Side-chain edits in a minibinder against a deoxyribosyltransferase

The target was a deoxyribosyltransferase from unclassified Caudoviricetes.

Target sequence: MTKYEVHSPDPQPYHEKHKPGKRVYIAGRITGVPLFKLSFSIAAFTLVFRGYEPVNHASIDFGPDETEKATWEDYMRACLPMLATCDYIYLLPGWEDSRGARLEKQIADALGIKEVPTPSK

Starting binder sequence: SIIIKIFIKFVQAILRMLQAALKKLKKEVKKKAEDGDVEEADEIKEIIRDVKTAIELVEDLLEDLKEKNQ

Here is the predicted structure of the unmutated complex.
Amino acid sequence: MTKYEVHSPDPQPYHEKHKPGKRVYIAGRITGVPLFKLSFSIAAFTLVFRGYEPVNHASIDFGPDETEKATWEDYMRACLPMLATCDYIYLLPGWEDSRGARLEKQIADALGIKEVPTPSK
Amino acid sequence: SIIIKIFIKFVQAILRMLQAALKKLKKEVKKKAEDGDVEEADEIKEIIRDVKTAIELVEDLLEDLKEKNQ
């Protein structure tokens, strides 16, 4: 009888708060009119200009016959793993009116994902 | 840099277009409200919110570009 221990994965090394974190989750209202996509694109460009790597969940696509049927829960299940990979969150004006953005902010707070630093002031 | 200056002019043009659209939407919402078209007025108010959000973000971007240009 061979006896051996099944090892858990190595413990995570230290979480490095001060390494340049570059992934930024963009959170904001997503409306039926595609004008929200302009706001997300402007935000993504600004973040790239500032040296960050934007994560824009507005581009989530479930496929040709499934996108029209997608529920709020479907979008959140796709979005939350993306948020968890980010170092910062970027809150667009009006995010407070979005149930999804409010939940993302709460989760970001719980995970220690802070708002992206503002370069001026 | 000339590239940043060209891009600032492009972004300023976008801002002017958004501001013009906002001005027109505000006139339309007033007209719809005066005509008693409350549901249409409310729909236009939602578009106005989205336009205002885009304007704020463009203004933030312009501020960044102008600081980089110095």

All structures and effects described here were computed from predicted models of the interface, not measured.

The first mutant changed the binder's phenylalanine 7 to tryptophan and aspartate 50 to tryptophan, and ranked far lower than the starting design. Phe7 had rested against the target's Phe45, while Asp50 had formed a salt bridge with the target's Arg29, hydrogen-bonded to Thr31 and touched Leu35. The mutant could not be placed reliably, and either bulky ring may have been responsible.

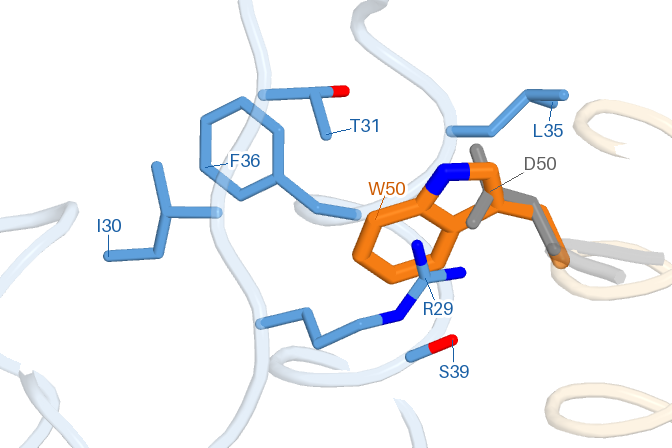
Aspartate 50 to tryptophan near the target's Arg29, Thr31 and Leu35, with the old side chain gray, the new one orange and target residues blue. Throughout, dashed lines are the polar contacts of just the one model drawn; a bond that most other predictions lack is treated as absent in the text.

Changing phenylalanine 7 to histidine and leucine 65 to glutamine was predicted to diminish binding sharply. The original side chains had lain against the target's Phe45 and Phe49, respectively. No dependable binding mode emerged, perhaps because polar groups suited these aromatic surfaces poorly.

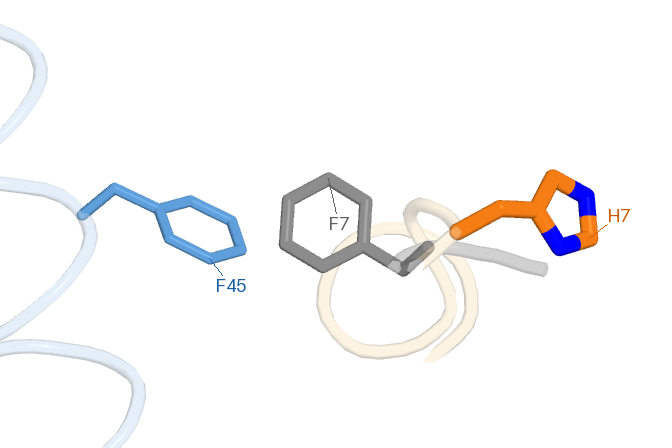
Phenylalanine 7 to histidine, overlaid on the earlier pose beside the target's Phe45.

Shortening glutamate 46 to aspartate left predicted affinity about the same. The salt bridge to the target's Arg29 dwindled to a glancing contact, which suggested that this ion pair contributed little.

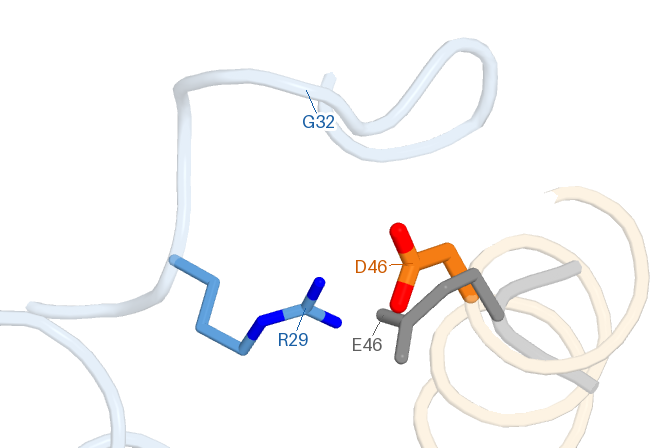
Glutamate 46 to aspartate near the target's Arg29 and Gly32.

With leucine 57 changed to glutamate and lysine 68 to arginine, predicted affinity fell steeply. Leu57 had sat among the target's Ser39, Ile42, Leu92 and Pro93, and Lys68 against its Phe49. The new pose was uncertain. Burying a carboxylate in a largely nonpolar site seemed a likelier cause than the conservative edit at 68.

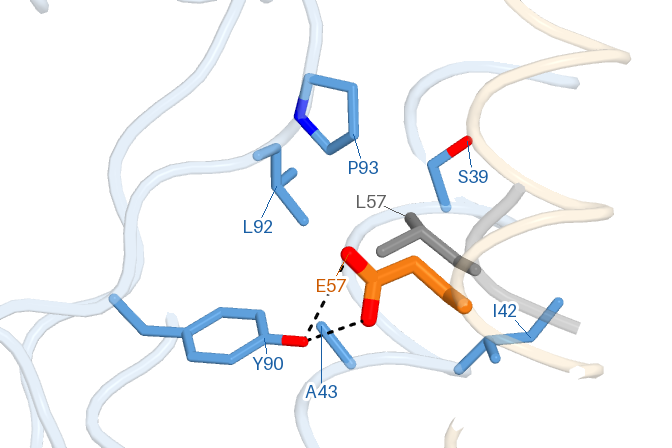
Leucine 57 to glutamate among the target's Ser39, Ile42, Leu92 and Pro93.

A mutant combining arginine 49 to phenylalanine with leucine 57 to phenylalanine ranked much lower. The binder's Arg49 had paired with the target's Asp97, while also lying against the like-charged Arg29. Losing that salt bridge or crowding the Leu57 site could each explain why no convincing complex was found.

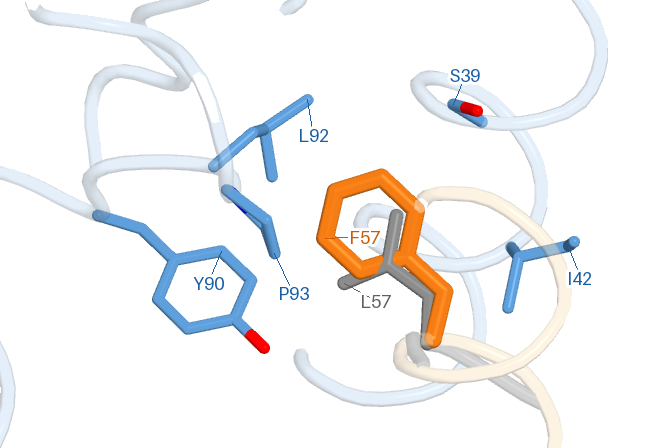
Leucine 57 to phenylalanine, overlaid on the earlier pose near the target's Ile42, Leu92 and Pro93.

Changing glutamate 56 to isoleucine and lysine 68 to alanine was predicted to boost binding, and this mutant became the running best. Both positions kept their target partners, Pro93 and Phe49 respectively, and the binder's Asp60 gained a salt bridge to the target's Arg50. Uncharged side chains plausibly suited these nonpolar rings better, although neither edit was tested alone.

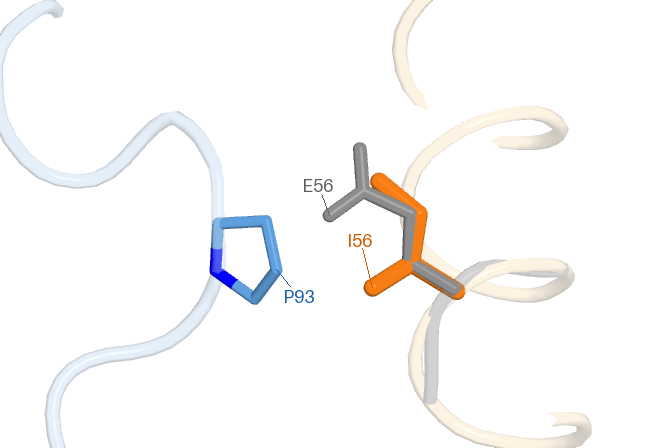
Glutamate 56 to isoleucine beside the target's Pro93.

The next mutant, aspartate 50 to phenylalanine with isoleucine 56 to valine, was expected to hurt considerably. The new ring spread over the target's Arg29, Thr31, Val33, Leu35 and Phe36 but gave up the salt bridge to Arg29, while Val56 still met Pro93. The binder's Arg49 also stopped resting on Arg29, and Asp60 lost its bridge to the target's Arg50. The ring may have shifted the helix, offsetting its broader contact.

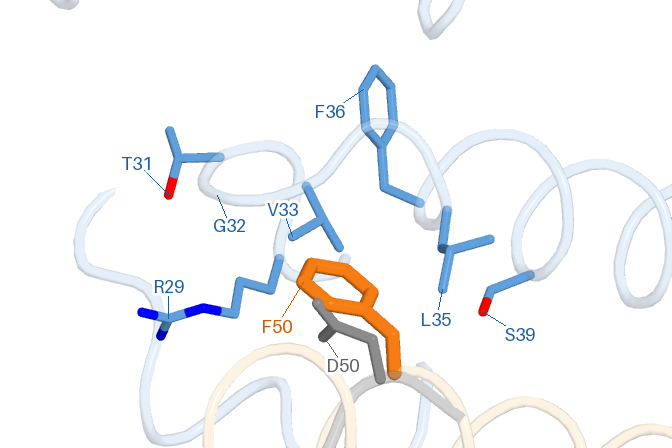
Aspartate 50 to phenylalanine near the target's Arg29, Thr31, Val33, Leu35 and Phe36.

Isoleucine 3 to methionine with alanine 54 to asparagine ranked level with the running best. Position 3, in the first helix, had no lasting target contact either way. In the second helix, Ala54 had only grazed the target, whereas Asn54 lay against its Leu38 and Ser39 and hydrogen-bonded to both the side chain and backbone of Ser39. The binder's Asp50 traded its Arg29 bridge for a bond to the target's Leu35 backbone. Thr53 lost a hydrogen bond to the target's Pro93 backbone and Asp60 lost its bridge, so gains and losses apparently cancelled.

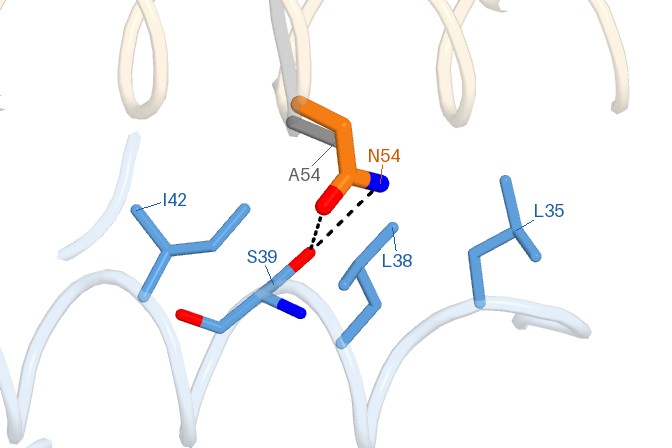
Alanine 54 to asparagine near the target's Leu35, Leu38, Ser39 and Ile42.

Predicted affinity fell a long way when glutamate 46 to aspartate was paired with leucine 61 to glutamine. Leu61 had covered the target's Phe45 and Thr46, and the mutant had no well-defined pose. Since the edit at 46 had been neutral earlier, glutamine was the more probable cause.

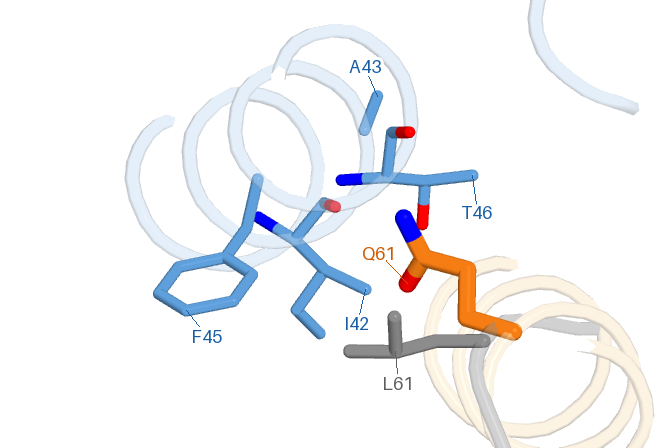
Leucine 61 to glutamine, overlaid on the earlier pose near the target's Ile42, Phe45 and Thr46.

Arginine 49 to tryptophan together with leucine 61 to glutamate also ranked far lower. These edits removed the cation that paired with the target's Asp97 and put a charge where leucine had met its Phe45. The complex could not be modelled with confidence, and the two effects could not be separated.

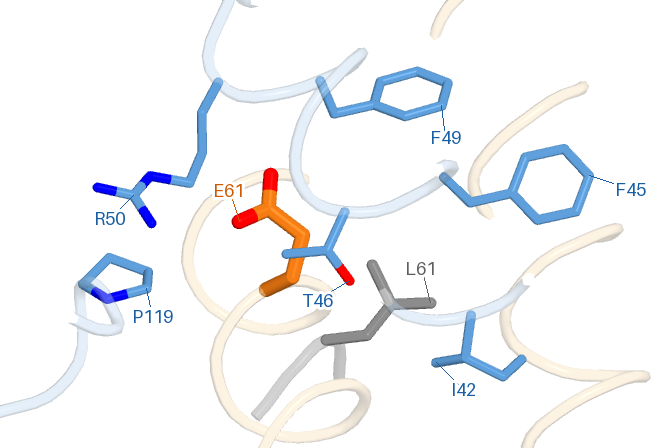
Leucine 61 to glutamate near the target's Ile42, Phe45, Thr46 and Phe49.

On its own, leucine 61 to glutamine was predicted to diminish binding greatly. This edit was thus enough to leave the pose unresolved, probably because an amide could not replace leucine's hydrophobic contact with the target's Phe45 and Thr46.

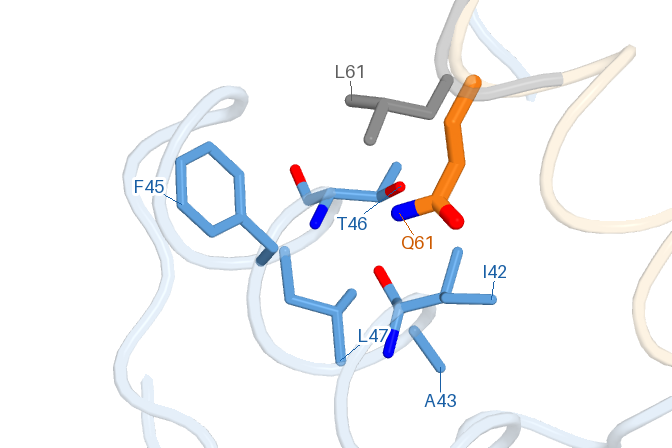
Leucine 61 to glutamine, overlaid on the earlier pose beside the target's Phe45 and Thr46.

Aspartate 50 to serine made little difference to the ranking. Serine gave up the bridge to the target's Arg29, stayed against Leu35 and hydrogen-bonded to the Pro34 backbone. The binder's Glu46 and Ile47 came to rest on that proline while Thr53 lost its backbone bond, seemingly an even exchange.

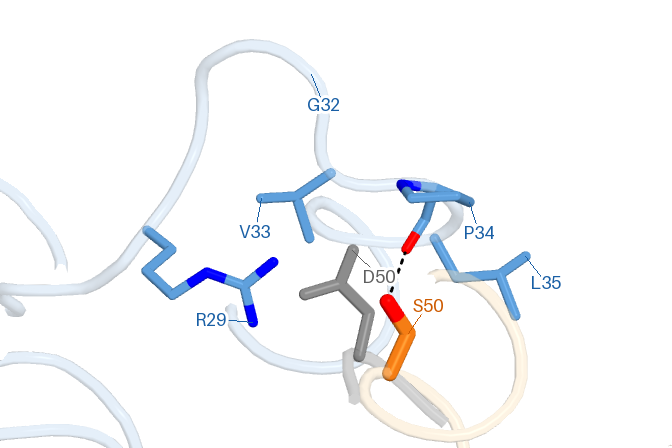
Aspartate 50 to serine near the target's Arg29, Pro34 and Leu35.

Changing aspartate 50 to glutamate and leucine 65 to methionine was expected neither to help nor to hurt. Glu50 left the target's Arg29 to lie against Val33 and Leu35 and hydrogen-bond to Ser39, and Met65 preserved the nonpolar contact with the target's Phe49. The binder's Ile4 also reached that ring, and its Glu46 and Ile47 met the target's Pro34, but Thr53 lost its bond to the target's Pro93 and Ile56 drew away from it.

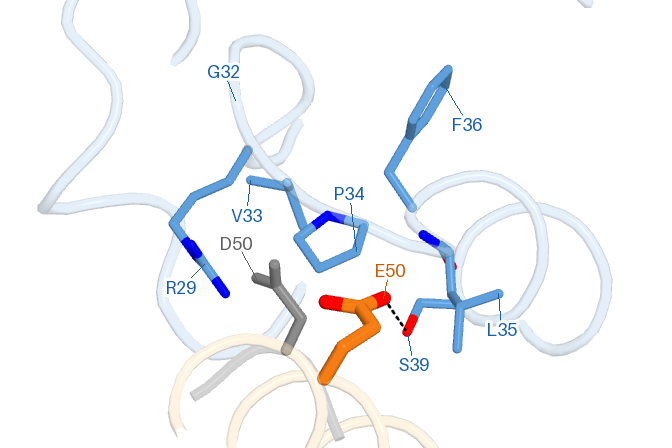
Aspartate 50 to glutamate near the target's Arg29, Val33, Leu35 and Ser39.

Alanine 54 to asparagine alone left predicted affinity essentially unchanged. The hydrogen bonds to the target's Ser39 reappeared, as did the rearrangement at the binder's Asp50 and the losses at Thr53 and Asp60. That trade therefore needed no edit at position 3.

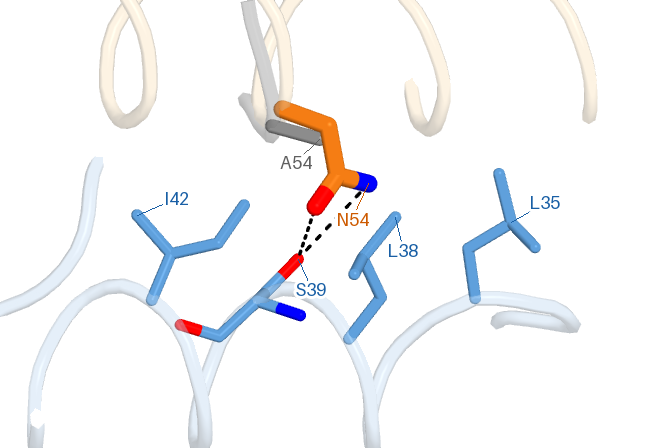
Alanine 54 to asparagine beside the target's Leu38 and Ser39.

When alanine 54 to asparagine was combined with valine 58 to alanine, predicted affinity rose, giving a new running best. Asn54 bonded to the target's Ser39 as before, Asp50 again switched from the target's Arg29 to the Leu35 backbone, and Thr53 again lost its bond. Ala58 only brushed the target's Ile42, where valine had made firm contact, but this time Asp60 kept its bridge to the target's Arg50. Since asparagine alone had been neutral, the smaller residue at 58 may have let the helix accommodate it.

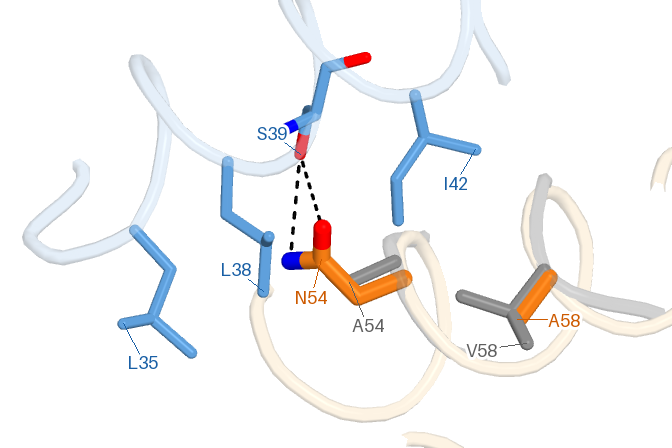
Alanine 54 to asparagine and valine 58 to alanine near the target's Leu38, Ser39 and Ile42.

Glutamate 46 to serine with asparagine 54 to tyrosine ranked far below the running best, and its placement was unreliable. Serine could not form the salt bridge with the target's Arg29, but weakening that bridge had been tolerated earlier. The likelier problem was tyrosine, which replaced the amide bonded to the target's Ser39 with a much larger ring.

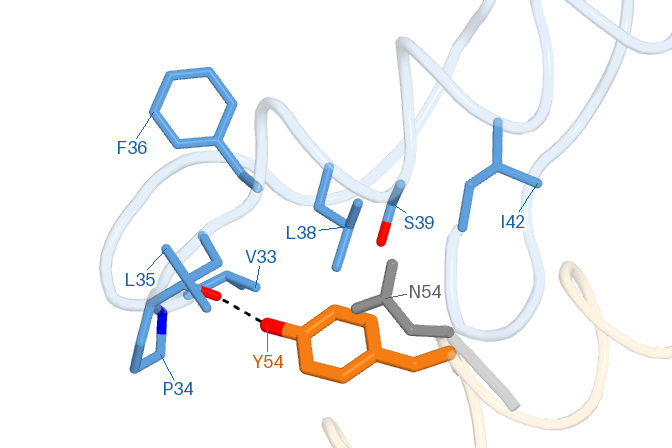
Asparagine 54 to tyrosine near the target's Leu35, Leu38, Ser39 and Ile42.

Aspartate 50 to serine, now made alongside Asn54 and Ala58, was expected to help and was carried forward. Serine kept the hydrogen bond to the target's Leu35 backbone, which Asn54 now bonded to as well. The binder's Ile47 met the target's Pro34, and Ile56 moved from the target's Pro93 to Pro119. Aspartate had already lost its salt bridge in this background, so removing its charge presumably cost little, which could explain why the same edit had been neutral before.

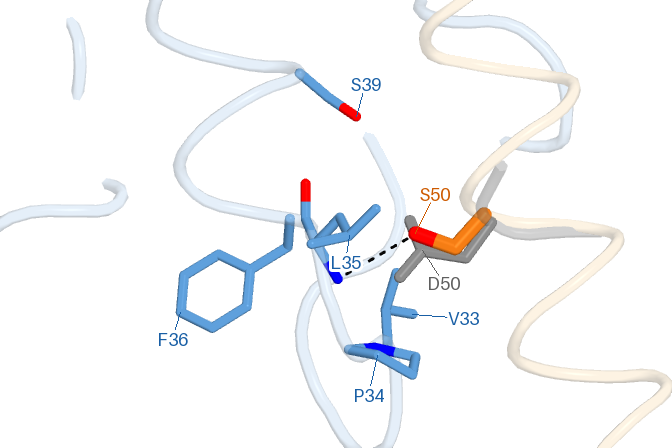
Aspartate 50 to serine near the target's Val33, Pro34 and Leu35.

A mutant with valine 29 to tyrosine and glutamate 40 to glycine ranked about the same as the running best. Neither binder position, in the first and second helix respectively, made persistent contact with the target before or after.

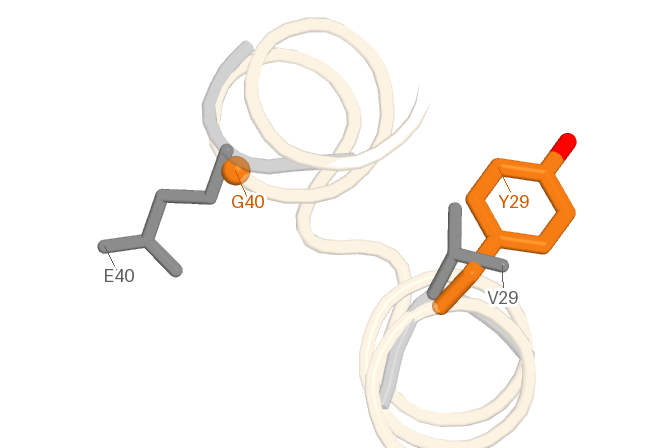
Valine 29 to tyrosine and glutamate 40 to glycine, with no target residue near enough to draw.

Leucine 57 to histidine was predicted to diminish binding severely. Leucine had nestled among the target's Ser39, Ile42, Leu92 and Pro119, and histidine yielded no trustworthy pose. Together with the glutamate and phenylalanine mutants, this suggested a site suited to an aliphatic side chain.

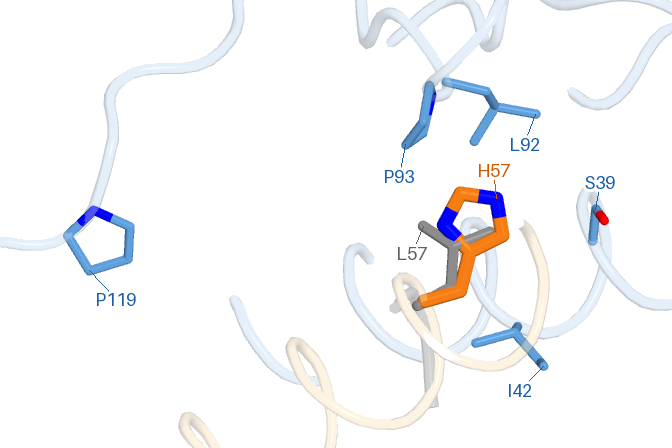
Leucine 57 to histidine among the target's Ser39, Ile42, Leu92, Pro93 and Pro119.

The best design overall carried aspartate 50 to serine, alanine 54 to asparagine, glutamate 56 to isoleucine, valine 58 to alanine and lysine 68 to alanine. It ranked far higher than the starting design, and its interface was predicted with confidence.

Final binder sequence: SIIIKIFIKFVQAILRMLQAALKKLKKEVKKKAEDGDVEEADEIKEIIRSVKTNIILAEDLLEDLKEANQ

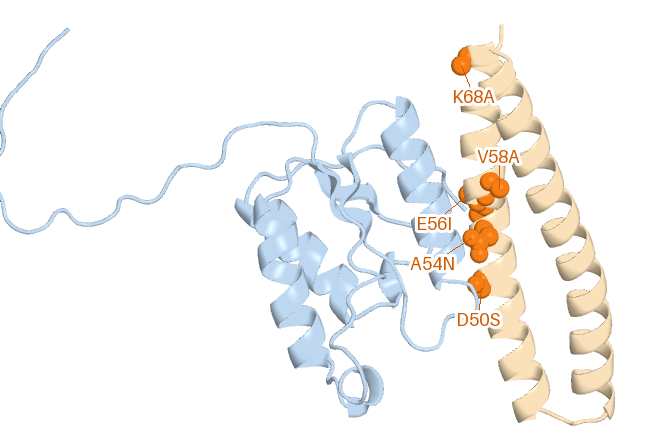
The final complex, with the target pale blue, the binder pale orange and side chains that differ from the start as orange spheres.

The predictions favored a hydrophobic stripe along the binder's second helix, with Leu57 against the target's Ile42, Leu92 and Pro119, and Leu61 against its Ile42, Phe45 and Thr46. A nonpolar residue at 65 and Phe7 from the first helix covered the target's Phe49 and Phe45, and Ile56 and Ala68 were favored as a pair at the margins. Near the target's Leu35 and Ser39, compact hydrogen-bonding side chains fared best: Ser50 and Asn54, with a small alanine at 58. Salt bridges flanked this core, from the binder's Arg49 to the target's Asp97 and from its Asp60 and Asp64 to the target's Arg50, whereas those to the target's Arg29 appeared less important. The clearest features to avoid were polar or charged groups at 57 and 61. Aromatic rings at 49, 50, 54 and 57 also looked unfavorable, although most were tested only alongside another edit.